The target is a universal stress protein from Telmatobacter sp. DSM 110680.

Target sequence: MYKKIMIAFDESAEAKHALSIAVELARVLKADLRILTVSEPLPVYAAFMDSELPGARQALLEERNAFYRNLQSEGIKRAEEHEIAVEGIIVEGDEVQAIIDQIAKWGAELLVIGRRHHSGTVSRVWGGTVHNIAERVQCSILAVS

Starting minibinder sequence: MRRRSRRRYERLKRAAKKVYEMAIEEFERLRRRGGAGEVKLDERFRERLYRLFMDELERERREDR

Predicted structure:
């Protein structure tokens, strides 16, 4: 049924739960699994740091990259503990656009994504992201809560 | 480990923003004093900004113990 499964993975508890589900589905279905993490771009004033403060922009970049590499490594390690070979992908950019682009590039048939539980002022973030993706892709989406 | 990496990155982003804002304020001060010429931050001021930024990086290393 699904032979290409993509999981959008970040540091949230919801994403970690979604990863567990994606790994189990890939195992049962004998599907290929890709773990996608979207890295935020450096702030626009990073160009100032490059020109005025030698080495500072590079230090900021290294810390960002270390964070996202560690996150990916943990996701891959979890999948490998269940004997699933996975490919990890980190792309820089807007989260929604990056997910759409990677789905199309690889031909993902199922996107697994964590459903964020936000009480209070930020409860809308979850619906916006999933809704925007669903309007623009042909693959199935599993939102895990 | 991931939690510590996120805090380091967030703190460093804030330090970078602070340094940028301090530089912009200094550029404006020098521009009003200097008139039409090209305005550049002097080396001592740049070193102070750099040290402020890099002190945050070093602080996080010690806190990771």
């Amino acid at each position: 049924m699904y032979k290409k499964i993509m999981i959008a993975f970040d540091e949230s508890a919801e994403a970690k739960h979604a990863l567990s589900i994606a790994v189990e589905l890939a195992r049962v279905l004998k599907a290929d699994l890709r773990i996608l993490t979207v890295s935020e771009p450096l702030p626009v004033y990073a160009a100032f740091m490059d020109s005025e403060l030698p080495g500072a922009r590079q230090a900021l970049l290294e810390e960002r990259n270390a964070f996202y590499r560690n996150l990916q490594s943990e996701g891959i390690k979890r999948a490998e503990e269940h004997e699933i070979a996975v490919e990890g992908i980190i792309v820089e950019g807007d989260e929604v656009q990056a997910i759409i682009d990677q789905i199309a590039k690889w031909g993902a048939e199922l996107l697994v994504i964590g459903r964020r539980h936000h009480s209070g002022t930020v409860s809308r973030v979850w619906g916006g992201t999933v809704h925007n993706i669903a309007e623009r892709v042909q693959c199935s989406i599993l939102a895990v809560s | 480990m991931r939690r510590r990496s996120r805090r380091r990155y967030e703190r460093l982003k804030r330090a970078a923003k602070k340094v940028y804002e301090m530089a912009i304020e200094e550029f404006e001060r020098l521009r009003r004093r200097g008139g039409a010429g090209e305005v550049k931050l002097d080396e001592r001021f740049r070193e102070r900004l750099y040290r402020l930024f890099m002190d945050e990086l070093e602080r996080e290393r010690r806190e990771d113990r």

All structures and binding outcomes here are computed predictions rather than measurements.

What does K13H do in the binder's first helix?

Result: Predicted affinity is lower than for the reference, the best design so far and at this point the starting one. K13 forms a salt bridge with target E40, whereas the shorter, mostly neutral histidine rests against target P43. Binder Y9 also loses its packing with target E40 and L60. The lysine's charge and reach probably both matter, and it stays.

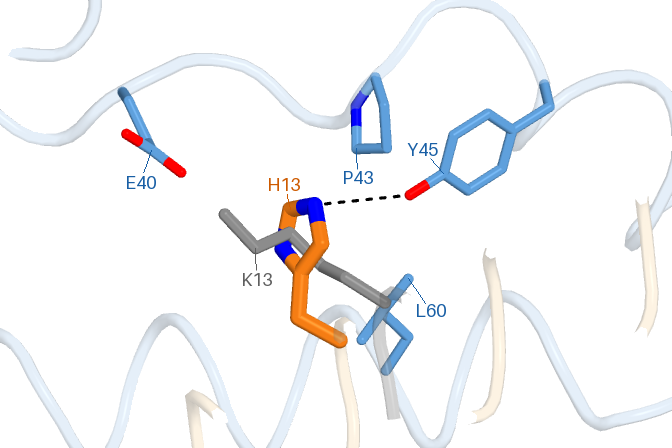
K13H near target E40, P43, Y45 and L60, with the old side chain gray, the new one orange and the target blue. The close-ups each come from a single predicted structure, whose polar contacts are dashed; the description keeps to bonds found in a majority of the models.

What about Y50A, in the second helix?

Result: The edit is predicted to be harmless. Y50 lies against target L53, which alanine only grazes, so that packing seems dispensable. A tie leaves the reference unchanged.

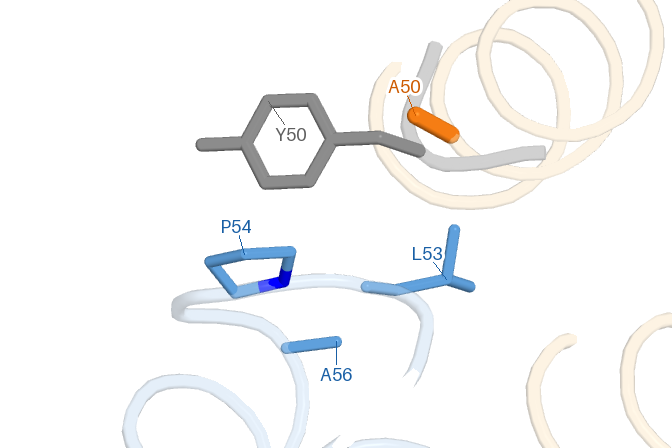
Y50A beside target L53, P54 and A56.

How does R46K, in the same helix, compare?

Result: Predicted affinity holds level. Lysine keeps the positive charge and the salt bridge to target E52, and packs along that glutamate too. Binder L41 picks up contact with target F48, but there is no net gain and R46 stays.

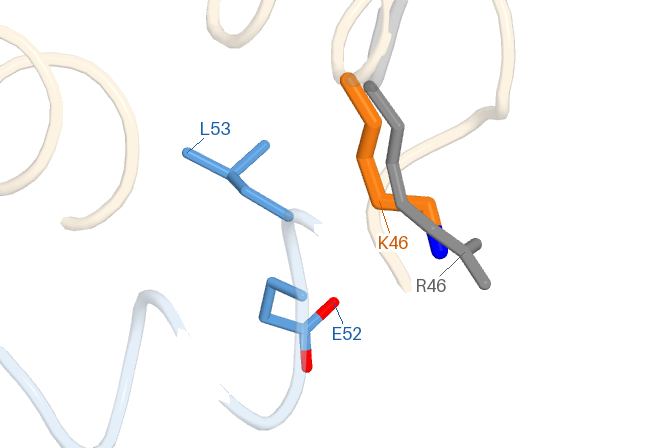
R46K with target E52 and L53.

And if R46K is paired with L49M?

Result: The modelled interaction is about as strong as the reference's. K46 again pairs with target E52, and flexible methionine takes over leucine's hydrophobic contact with target L53. Binder Y50 slips off L53 at no apparent cost. Neither edit is kept.

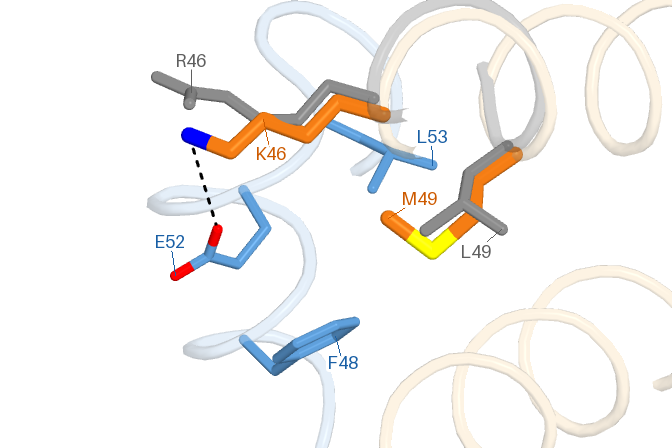
R46K and L49M near target F48, E52 and L53.

What happens with M54K, further along the second helix?

Result: This mutant leaves predicted affinity essentially unchanged. Neither methionine nor lysine makes lasting contact with the target, which likely explains why the added charge matters so little. M54 remains in the reference.

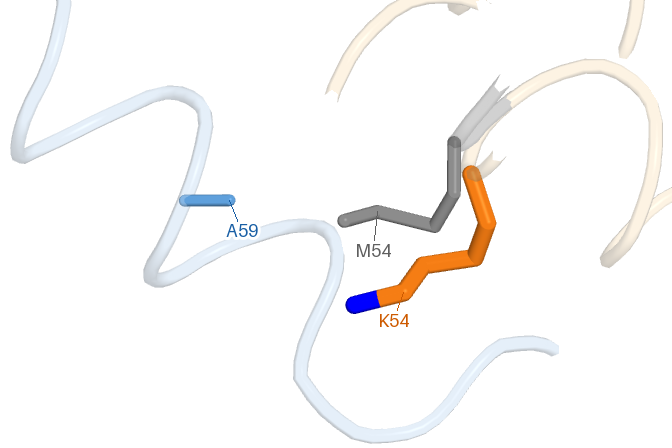
M54K near target A59.

How does the binder respond to Y50W?

Result: The edit is predicted to be harmless, and is not adopted. Tryptophan's larger ring system spreads beyond target L53 to P54, G55 and A56. Touching more of the target evidently need not improve a design.

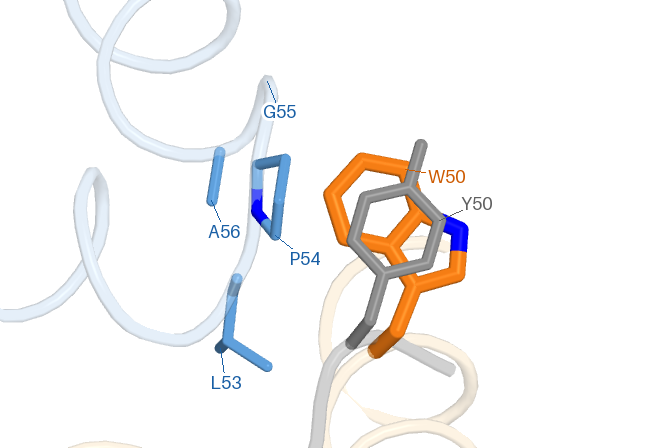
Y50W alongside target L53, P54, G55 and A56.

What comes of combining F27L and F53G, one in each helix?

Result: The pair is predicted to be very harmful and is discarded. The mutant cannot be placed reliably on the target, so its contacts are unknown. In the reference, F27 only brushes target F48 and E52, while F53 sits against target M49 and A56. Glycine removes that hydrophobic ring and tends to destabilize helices, making F53G the likelier cause, though this mutant cannot separate the edits.

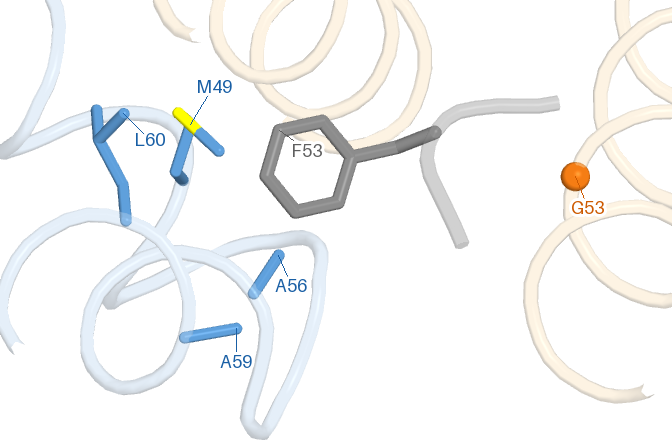
F53G, overlaid on the reference's pose, with target M49, A56, A59 and L60.

What do R8S and L12F do together in the first helix?

Result: The modelled interaction gets weaker, and both are dropped. R8 lies along target E63 and forms a salt bridge with it, while serine is uncharged and hardly reaches it. F12 keeps leucine's contact with E63 and adds target L60. The lost bridge may outweigh the new packing, or the ring may itself fit poorly.

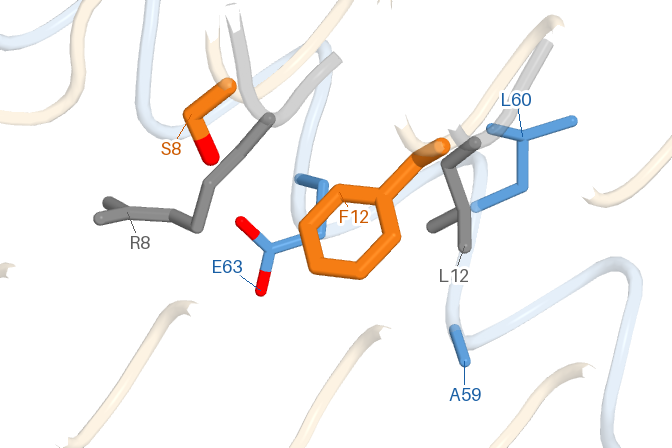
L12F and R8S near target A59, L60 and E63.

How does a mutant carrying R8I and F53A fare?

Result: Predicted affinity is much lower, so the reference stands. No dependable binding arrangement emerges. Isoleucine cannot replace R8's salt bridge to target E63, and alanine has little to offer target M49 and A56. Either loss could be responsible, but since alanine suits helices well, the two F53 mutants hint that the ring itself matters.

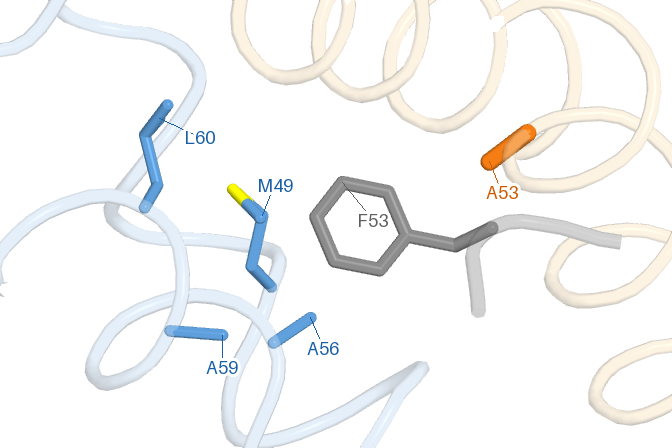
F53A with target M49, A56, A59 and L60.

What is the effect of L49F alone?

Result: The modelled interaction gets far weaker, and L49 stays. Leucine nestles against target L53, but with phenylalanine the binder finds no convincing placement. Methionine was tolerated here, so the problem is probably shape: a broad, rigid ring may not fit where an aliphatic chain does.

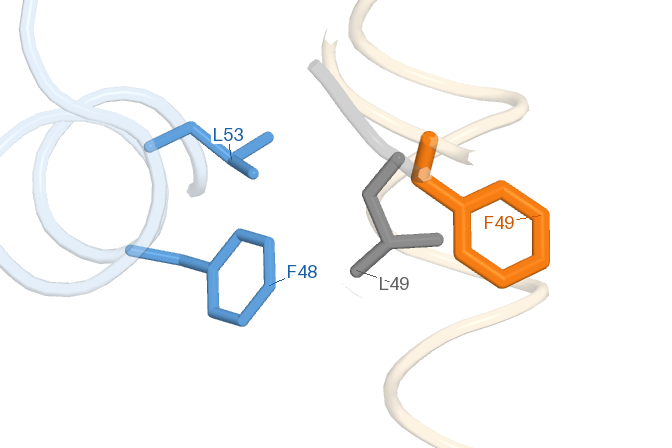
L49F near target F48 and L53.

What follows from Y9H, in the first helix?

Result: This edit is predicted to be very harmful and is rejected. Y9 hydrogen-bonds to target E40 and fits against E40, L60, E63 and R64. The histidine mutant has no trustworthy position on the target. Its smaller, more polar ring presumably cannot both fill the site and reach E40 as tyrosine's hydroxyl does.

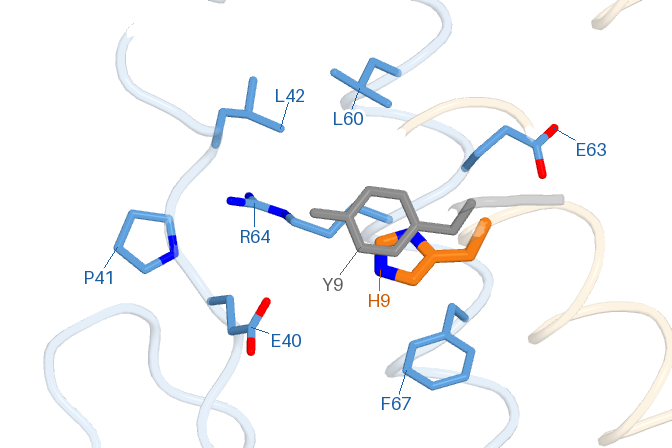
Y9H among target E40, L42, L60, E63, R64 and F67.

What about A23Q in the first helix with L41Y in the connecting loop?

Result: Predicted affinity is about the same, and neither edit carries forward. A23 tucks against target F48, whereas glutamine only skims F48 and E52. Y41 settles against E52, which leucine scarcely met, and binder L57 gains contact with target A59. These shifts may cancel, or each may simply matter little.

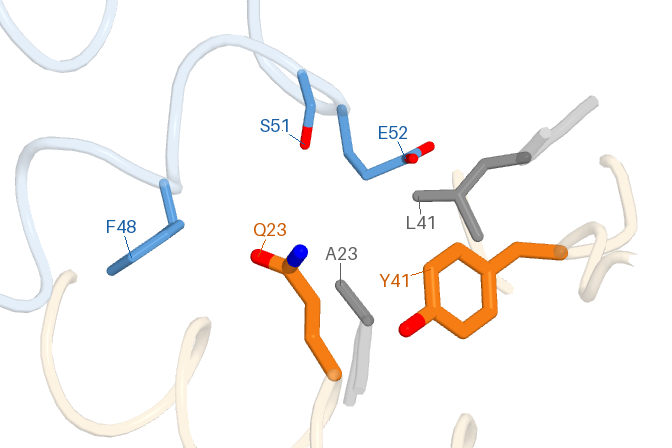
A23Q and L41Y beside target F48, S51 and E52.

Where does Y50F leave the design?

Result: The modelled interaction is neither stronger nor weaker, so Y50 stays. Without its hydroxyl, the ring still meets target L53, although binder R46 loses its salt bridge to target E52. With alanine, tryptophan and phenylalanine all tolerated, position 50 looks permissive.

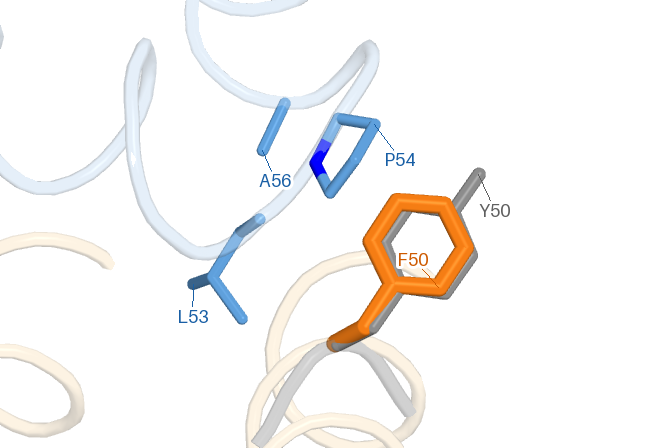
Y50F next to target L53, P54 and A56.

What happens when F27L is combined with M54F?

Result: Predicted affinity is higher, and this mutant becomes the reference. L27 gives up phenylalanine's faint contact with target F48 and E52. F54 lies against target G55 and A56, which neither methionine nor lysine engaged. Such small residues leave room for a flat ring near the backbone, a plausible source of the gain, although M54F is not tested alone. The tolerance of L27 also points to F53G as the trouble in the earlier pair.

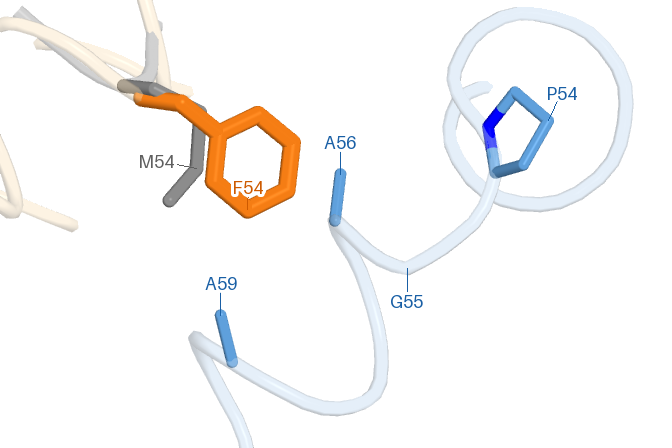
M54F with target P54, G55, A56 and A59.

What does A15K do in the first helix?

Result: It is predicted to be helpful and joins the reference. Neither alanine nor lysine holds a contact with the target, so direct contacts do not explain the gain. Nearby, binder L12 now meets target A59, binder A16 meets L60, and binder V19 meets M49. Meanwhile Y9 loses target L60, and R46 loses its bridge to target E52. The helix may be seated a little differently.

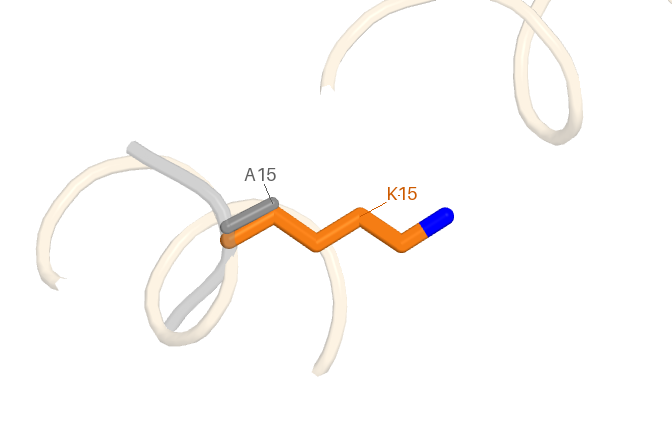
A15K, with no target residue close enough to be drawn.

How does R2A, at the start of that helix, turn out?

Result: The modelled interaction gets stronger, and the edit is kept. R2 forms a salt bridge with target E74, but in the starting design it also sits near the positive target residues K16 and R78. Alanine fits against target N70, L71 and E74, with a backbone hydrogen bond to E74. Binder S5 gains packing with target F67, and binder R6 regains its bridge to target E11. A small, neutral residue probably lets the helix tip settle closer with less repulsion.

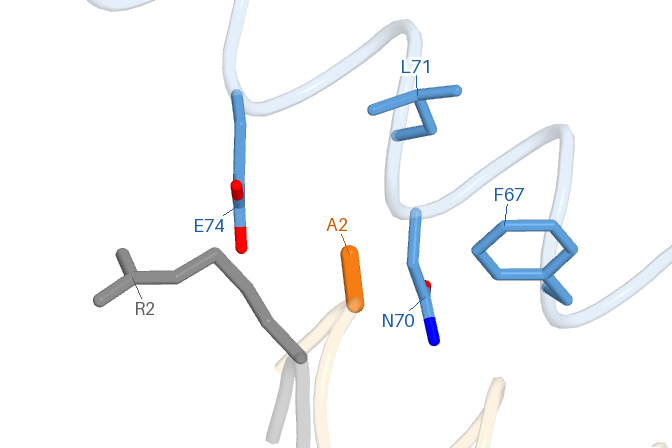
R2A among target F67, N70, L71 and E74.

What does Y9V do to this reference?

Result: Predicted affinity is far lower, and Y9 is retained. Here the tyrosine hydrogen-bonds to target E40 and is cradled by E40, E63, R64 and F67. Valine is short and has no hydroxyl, and the mutant yields no reliable complex. Together with Y9H, this suggests that the site needs tyrosine's size, its hydrogen bond, or both.

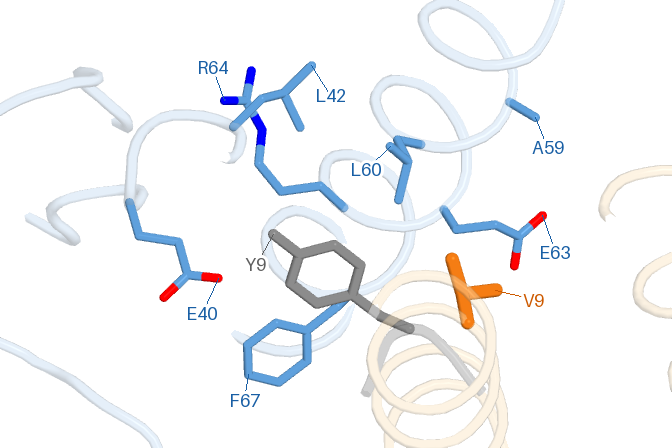
Y9V, overlaid on the reference's pose, with target E40, L42, L60, E63, R64 and F67.

What do K17L and R46K do as a pair?

Result: They are predicted to be harmless, and the reference is unchanged. Leucine rests against target Y45 as lysine did, suggesting that this contact uses the hydrocarbon chain more than the charge. R46 leans on target E52, while K46 only just reaches E52 and L53.

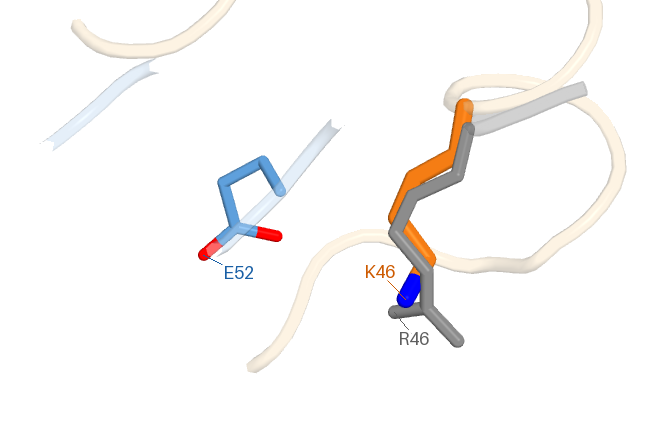
R46K beside target E52.

The best design overall carries R2A, A15K, F27L and M54F. Its predicted affinity is much higher than the starting design's, and its interface is modelled with confidence.

Final sequence: MARRSRRRYERLKRKAKKVYEMAIEELERLRRRGGAGEVKLDERFRERLYRLFFDELERERREDR

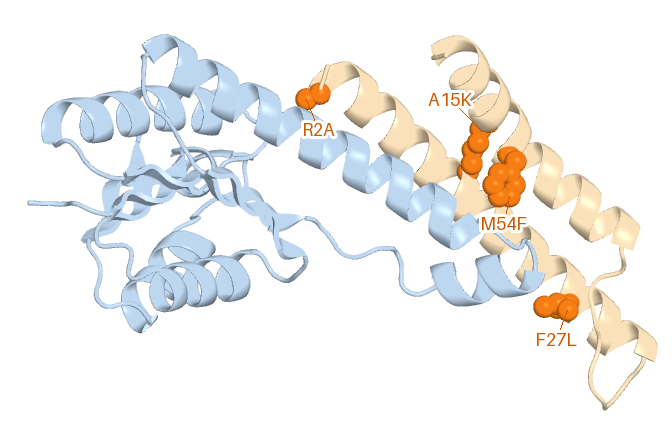
The final complex, with the target pale blue, the binder pale orange and the side chains that differ from the start as orange spheres.

For this target, the predictions favor a first helix anchored by Y9, with its ring among target E63, R64 and F67 and its hydroxyl on E40. Positive side chains at binder positions 6, 8 and 13 pair with target E11, E63 and E40, and the case for K13 is the most direct. At position 2, a small neutral residue is preferred to arginine. Lysine is favored over alanine at 15, apparently for indirect reasons.

The target's hydrophobic stretch, including Y45, F48, M49 and L53, is met by nonpolar surfaces. The final model places binder Y20 against Y45 and F48, with A23, I24 and L27 also on F48. On the second helix, the predictions favor leucine or methionine at 49 and phenylalanine at 53 and probably 54, covering target M49, L53, G55 and A56. Position 50 accepts small or aromatic side chains, and 46 takes arginine or lysine.

The changes to avoid, as modelled, are shrinking Y9, replacing K13 with histidine and putting phenylalanine at 49. Removing the ring at 53 or the charge at 8 also looks risky, though both were tested only alongside other edits.